# A minibinder against a TonB-dependent receptor

The binder covered a mostly helical surface of a TonB-dependent receptor from Novimethylophilus kurashikiensis, where nonpolar side chains lay among charged and polar ones. The binder had 70 residues and met this surface mainly through its third helix. All structures and binding effects here were estimated by computation and would have to be confirmed by experiment.

Target sequence (possibly one domain of the receptor): MKGRPLKKAHLLVGLMLLAATLTSNAATVSVQDTPASRLALAKKITLITVDADGIRKELDKQIEDIPYIQRVPVAAELKKLTPEAIRNVNAQVLADQFTYKELEVILMSETHKAEMQSVPGKLGAYNSEVNERFKAILKKAFDTSTPTE

Starting binder: MKETQDKLEKIAQESVKNGESIDEALKKAKKFLKEEGKTKREITFFSLLFIFIYFNAKIVYGLYKKAMGQ

Predicted structure:
Amino acid sequence: MKGRPLKKAHLLVGLMLLAATLTSNAATVSVQDTPASRLALAKKITLITVDADGIRKELDKQIEDIPYIQRVPVAAELKKLTPEAIRNVNAQVLADQFTYKELEVILMSETHKAEMQSVPGKLGAYNSEVNERFKAILKKAFDTSTPTE
Amino acid sequence: MKETQDKLEKIAQESVKNGESIDEALKKAKKFLKEEGKTKREITFFSLLFIFIYFNAKIVYGLYKKAMGQ
């Protein structure tokens, strides 16, 4: 199946770029911009930006308002969302959606003024994905708490 | 309502811009959910989700303001 026959030369060039990228990754990209280095930087950002204790306080208040039938199982699943777990969900989305350089700019902006040229354009996607991930966690909690009657 | 989460996100964004607390924002979110005819289970689910939506909207708003030089 040939989606786009951008010529056999294009495929060959793509293969050569992949090989060169792998070599450069060992020397440049794998040292600085890797999934691990982005996550470490994102975790530093979330220590400043995520009010995890405020989130926990509000979750605990709202758990007390949950109907009796669902309260115990939902509370049990939500206890797994420690402040650190909350920050880590957020940090993983940051690490997935931003480059290492962009994360450096965000961190610098949170501690010092910084230039953030690409950050505003990415904030919408970041917001949506964080909300989706917590929605999935909540959905799982409610699905495991289905008493009959 | 087809996009309950989208409406909740708008409520959170407005509350954050207006400097409203999570408690004030949650009251608005619950009122909206009740007016939409959501079940008690749905109101519980979306109220918990709204907490995350609100606090993330605060993060985004703060970053947006810094990027715009405010």

Mutations always refer to the binder, and each variant was made from and compared with the best design so far.

1. The first variant combined Q5L, D23L and A57L. Q5 in helix 1 had hydrogen-bonded to target E132 and K135, D23 in helix 2 had formed a salt bridge with target K61 while lying near E58, and A57 in helix 3 had grazed target N127. Predicted binding was weaker, and the binder could not be placed reliably. Leucine cannot make those polar contacts, which may explain the loss.

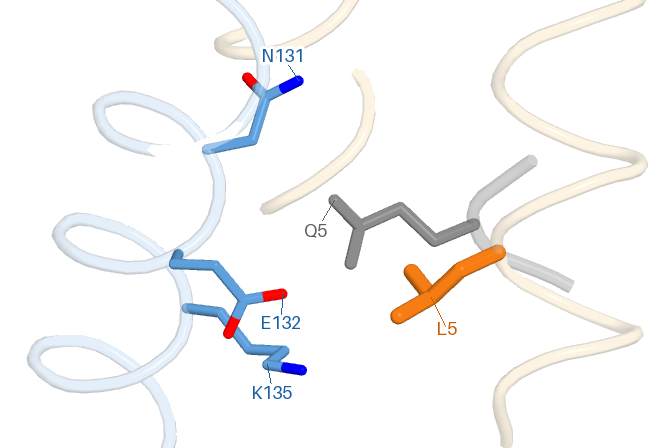
Q5L is shown with the old side chain in gray, the new one in orange, and target N131, E132 and K135 in blue. Here and below, any dashes link polar atoms that lie close in one sampled model; the text follows the consensus of the predictions, so the two can differ.

2. F45K and F52K replaced two rings on helix 3. F45 had rested against target K135, L138, K139 and F142, and F52 against target I55, L59, F134 and L138. The pair was predicted to destabilize the complex. No dependable structure emerged, probably because charged lysines suit these largely nonpolar patches poorly.

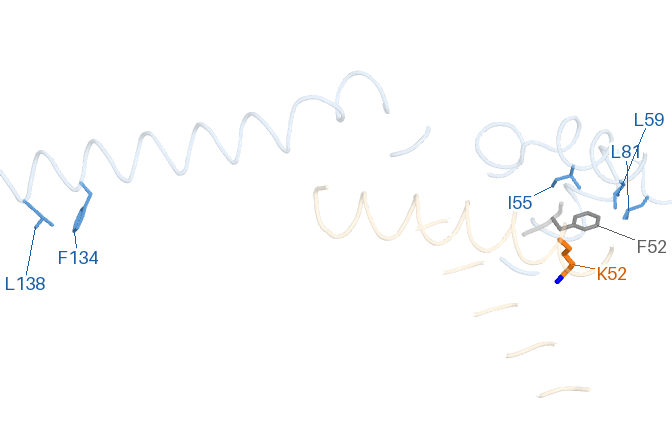
F52K is shown among target I55, L59, L81, F134 and L138.

3. K17E reversed a charge on helix 1, where the lysine had made no consistent contact with the target. Predicted binding was essentially unchanged, and the mutation was not kept. The glutamate found no lasting partner either, so the charge here seemed to matter little.

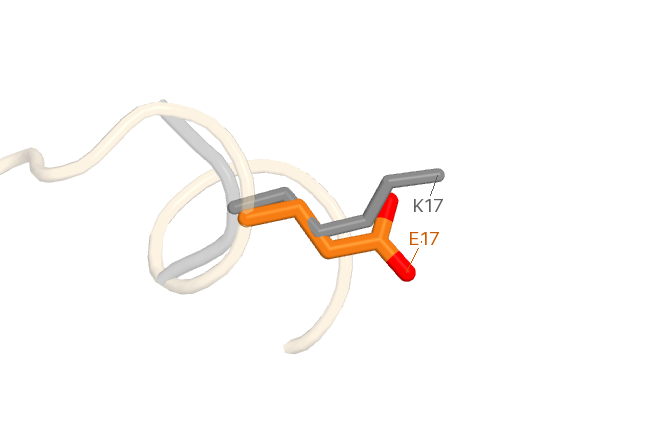
K17E is shown with no target residue close enough to draw.

4. N56Q lengthened a helix 3 amide that had hydrogen-bonded to target N90, Y126 and N127 and touched V130. The variant came out ahead in the prediction and became the best design so far. Q56 kept only the hydrogen bond to target N90 and lay against N127 and V130. The extra reach may have allowed a more comfortable fit, though the contacts alone did not explain the gain.

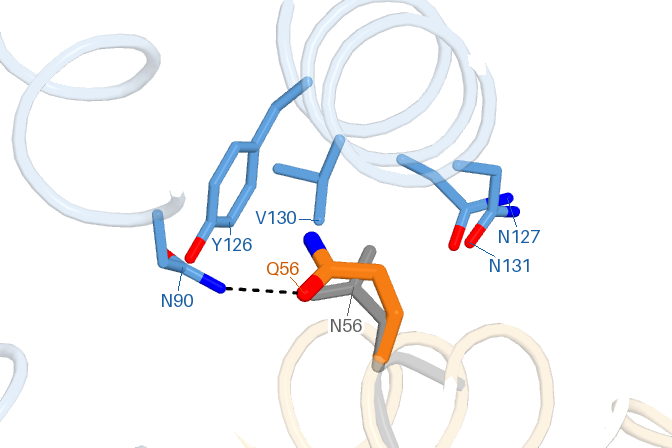
N56Q is shown with target N90, Y126, N127 and V130.

5. F52P, F55I and L63M all fell on helix 3. F52 had occupied the patch around target L59 and F134, F55 had covered target D51, G54 and I55, and L63 had touched target L123. Predicted binding was much weaker, with no trustworthy placement of the binder. Proline was a likely cause, since it removes the ring and disrupts helices, but its effect was not isolated.

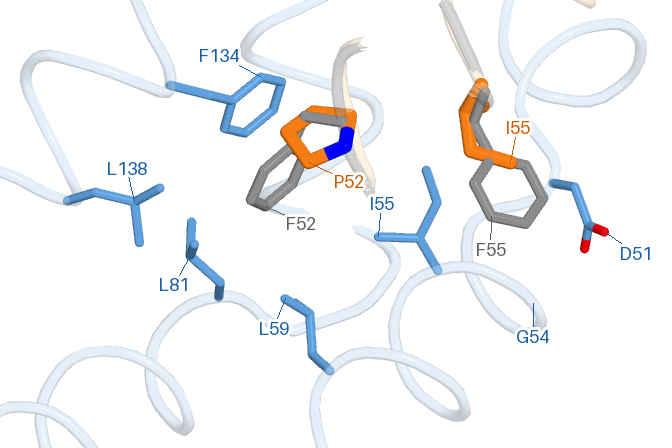
F52P and F55I are laid onto the earlier design's pose, near target D51, G54, I55, L59 and F134.

6. L48I moved the branch point of a helix 3 side chain that had contacted target L78, L138 and F142. The variant came out about level in the prediction and was not kept. I48 touched target I69 and L78, while binder M1, L26 and L49 lost their contacts with target K135, Q62 and L138, respectively. The site apparently accepted either isomer, with some rearrangement.

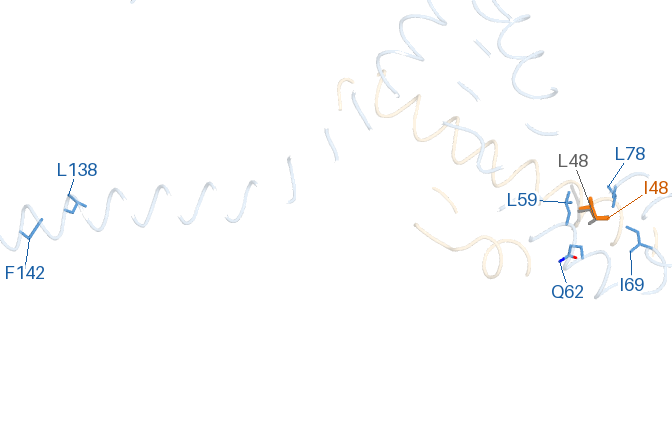
L48I is shown with target I69, L78, L138 and F142.

7. I51E and F55H put polar groups on successive turns of helix 3. I51 had sat against target I55, E58, L59 and Q62, and F55 over target D51, G54 and I55. The mutations were predicted to destabilize the complex greatly, and its arrangement became uncertain. Both probably gave up nonpolar packing, and target E58 may also have repelled the new glutamate.

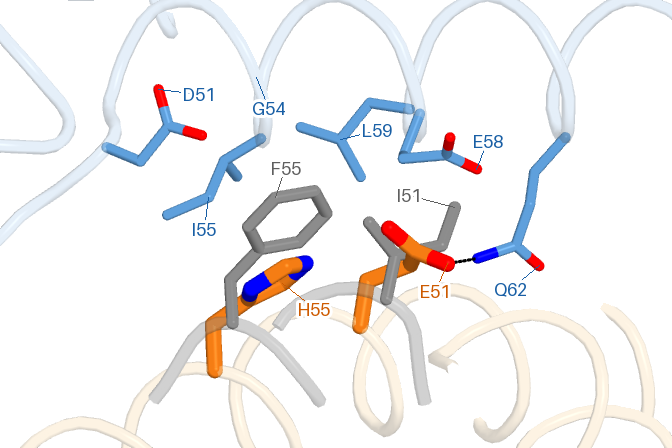
I51E and F55H are shown facing target D51, I55, E58, L59 and Q62.

8. I22D, I51W and A67F came together. I22 in helix 2 had touched target E58, I51 had lain beside that same residue, and A67 had met target P120 near the end of helix 3. The variant fell far behind in the prediction and had no well-defined binding mode. Crowding by either new ring, or repulsion between the aspartate and target E58, could have contributed.

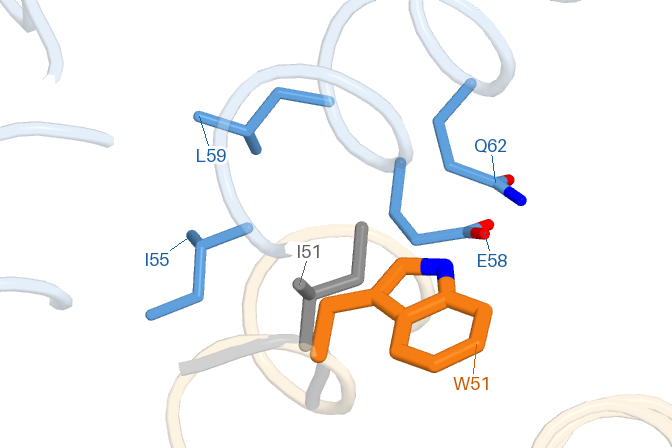
I51W is shown with target I55, E58, L59 and Q62.

9. I51Y and V60H replaced two branched side chains with rings. I51 had faced the target helix carrying I55 and Q62, while V60, farther along binder helix 3, had touched target Y126 and N127. Predicted binding was far weaker, and the new contacts could not be determined. Position 51 may need a compact nonpolar residue, although it was never changed alone.

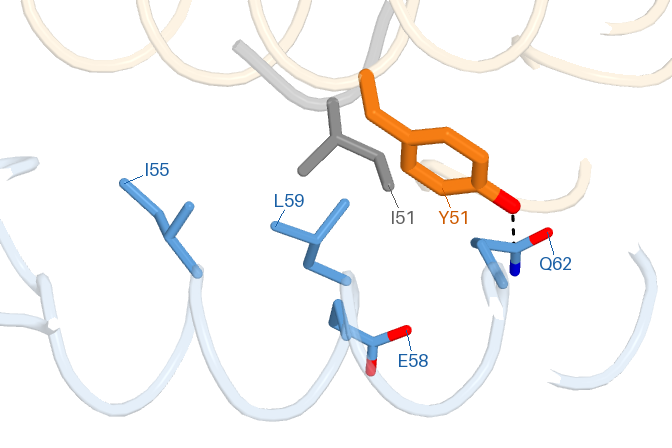
I51Y is shown beside target I55, E58, L59 and Q62.

10. F52D exchanged the ring lying against target I55, L59, F134 and L138 for a short acid. This single mutation was predicted to destabilize the complex severely. The binder had no clear position on the target. Aspartate would leave much of the ring's space empty and bury a charge among nonpolar groups, which suggested that F52 served as a hydrophobic anchor.

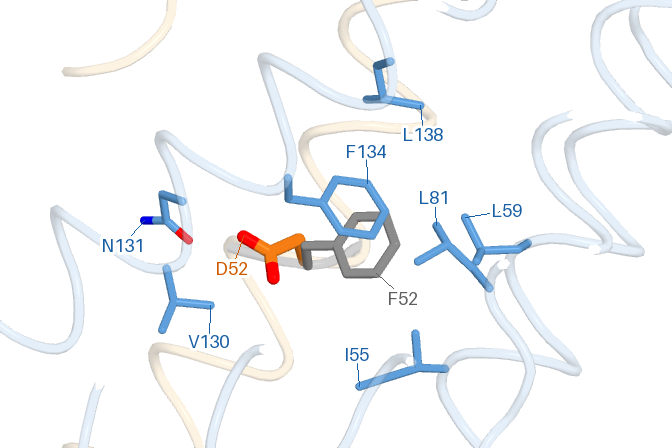
F52D is shown among target I55, L59, L81, F134 and L138.

11. I22R, L49W and F52Y enlarged three side chains. I22 had contacted target E58, L49 had leaned on target K135 and L138, and F52 had filled the nonpolar site by target F134. The variant came out far behind in the prediction, without a reliable structure. The tryptophan may have been too bulky or the tyrosine hydroxyl costly to bury, and any attraction between arginine and target E58 did not compensate.

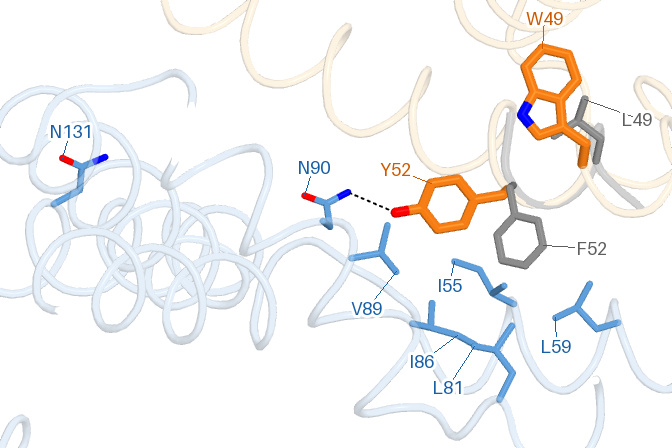
F52Y and L49W are shown with target I55, L59, L81, N90 and N131.

12. L48Y introduced an aromatic ring where leucine had met target L78, L138 and F142. Predicted binding was weaker, and the binder's placement was doubtful. Since isoleucine had been tolerated here, the site probably preferred a medium-sized aliphatic group to a larger ring with a polar tip.

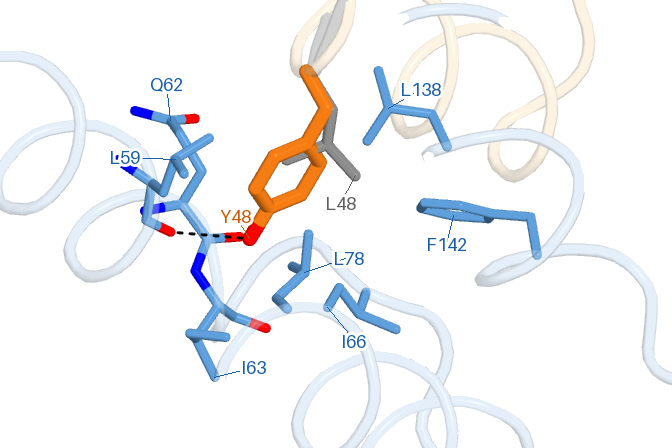
L48Y is shown near target L59, Q62, L78, L138 and F142.

13. L48I returned, joined by V60I and Y64E on the same helix. L48 had contacted target L78, L138 and F142, V60 had met target Y126 and N127, and Y64 had rested on target L123. Predicted binding was much stronger, and all three mutations were carried forward. I48 kept the leucine's partners, I60 also reached target L123, and E64 only brushed that residue, while binder F52 lost contact with target L138. Because L48I alone had been neutral, the gain probably involved position 60, position 64 or the combination.

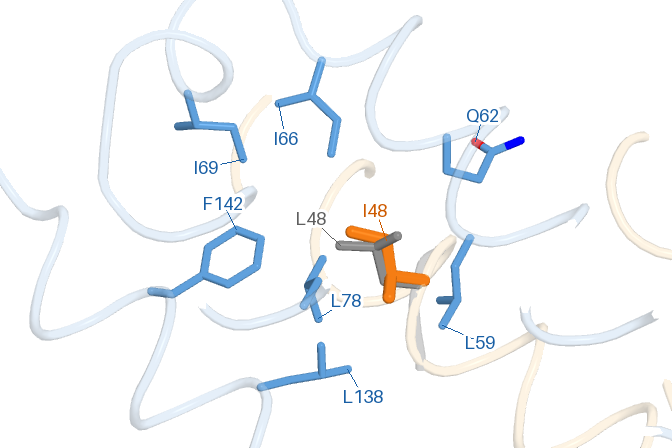
L48I is shown among target I66, I69, L78, L138 and F142.

14. The next variant carried K30L, F45Y and A67T. K30 in helix 2 had hydrogen-bonded to target Q62, F45 had lain against target K135, L138, K139 and F142, and A67 had touched target P120. It came out behind in the prediction. The binder shifted, none of the new residues held a consistent contact, and binder Q5 lost its hydrogen bonds while R41 stopped resting on target F142. Binder F55 reached target E58, and binder K66 met target E110 but also approached the like-charged K113. Losing the original contacts presumably outweighed these additions.

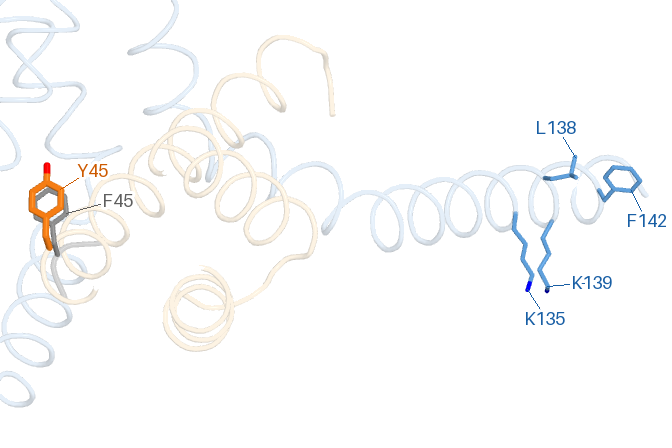
F45Y is shown with target K135, L138, K139 and F142.

15. Q56W replaced the glutamine that had hydrogen-bonded to target N90 and touched N127 and V130. It was predicted to destabilize the complex greatly, leaving no credible bound arrangement. Both amides had been accommodated here, so tryptophan was probably too large and poorly shaped to keep the bond to target N90.

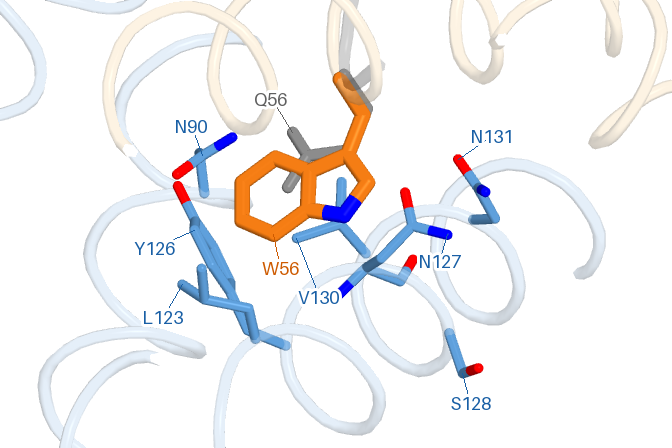
Q56W is laid onto the earlier design's pose, beside target N90, Y126, N127 and V130.

16. I59T and I60V shortened neighboring side chains on helix 3, the latter restoring the starting valine. I59 had touched target loop residues T49 and V50, and I60 had contacted target L123, Y126 and N127. The pair was predicted to stabilize the complex greatly and was kept. T59 stayed against target T49 and hydrogen-bonded to its backbone, while V60 retained target Y126 and N127. Binder K40 gained contact with target Y68, and binder K66 lost contact with target S109. The new hydrogen bond was a plausible reason, since loops often expose backbone groups, but I59T was not tested alone.

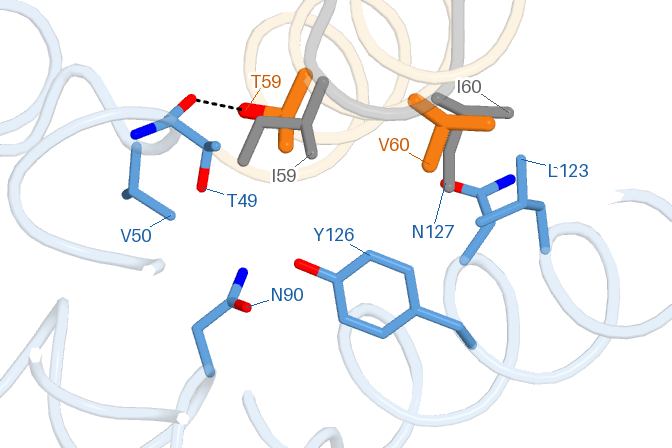
I59T and I60V are shown with target T49, V50, L123, Y126 and N127.

Variant 16 was the best design overall, differing from the start by L48I, N56Q, I59T and Y64E. Its predicted binding was much stronger than that of the starting binder, and its interface was modelled with confidence.

Final binder: MKETQDKLEKIAQESVKNGESIDEALKKAKKFLKEEGKTKREITFFSILFIFIYFQAKTVYGLEKKAMGQ

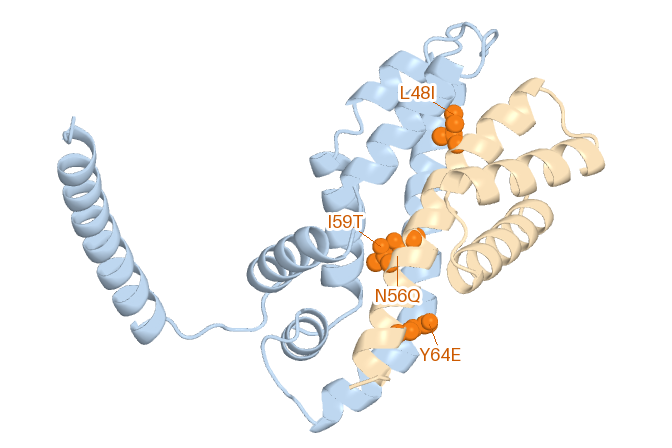
The final complex is shown with the target in pale blue, the binder in pale orange and the side chains that differ from the start as orange spheres.

The predictions favored a binder helix with a nonpolar face made of F45, leucine or isoleucine at 48, I51, F52 and F55, covering the target surface around I55, L59, L78, F134, L138 and F142. The evidence was most direct at positions 48 and 52, as the others were changed only in combination. Farther along the helix, they favored glutamine at 56 bonded to target N90 and, as parts of combined changes, threonine at 59 bonded to the backbone of target T49, a small branched residue at 60 and glutamate at 64. Binder Q5, D23 and K30 kept polar contacts from the other helices. The predictions argued against aspartate at 52, tyrosine at 48 and tryptophan at 56, and less directly against charge, proline or extra bulk elsewhere on the nonpolar face.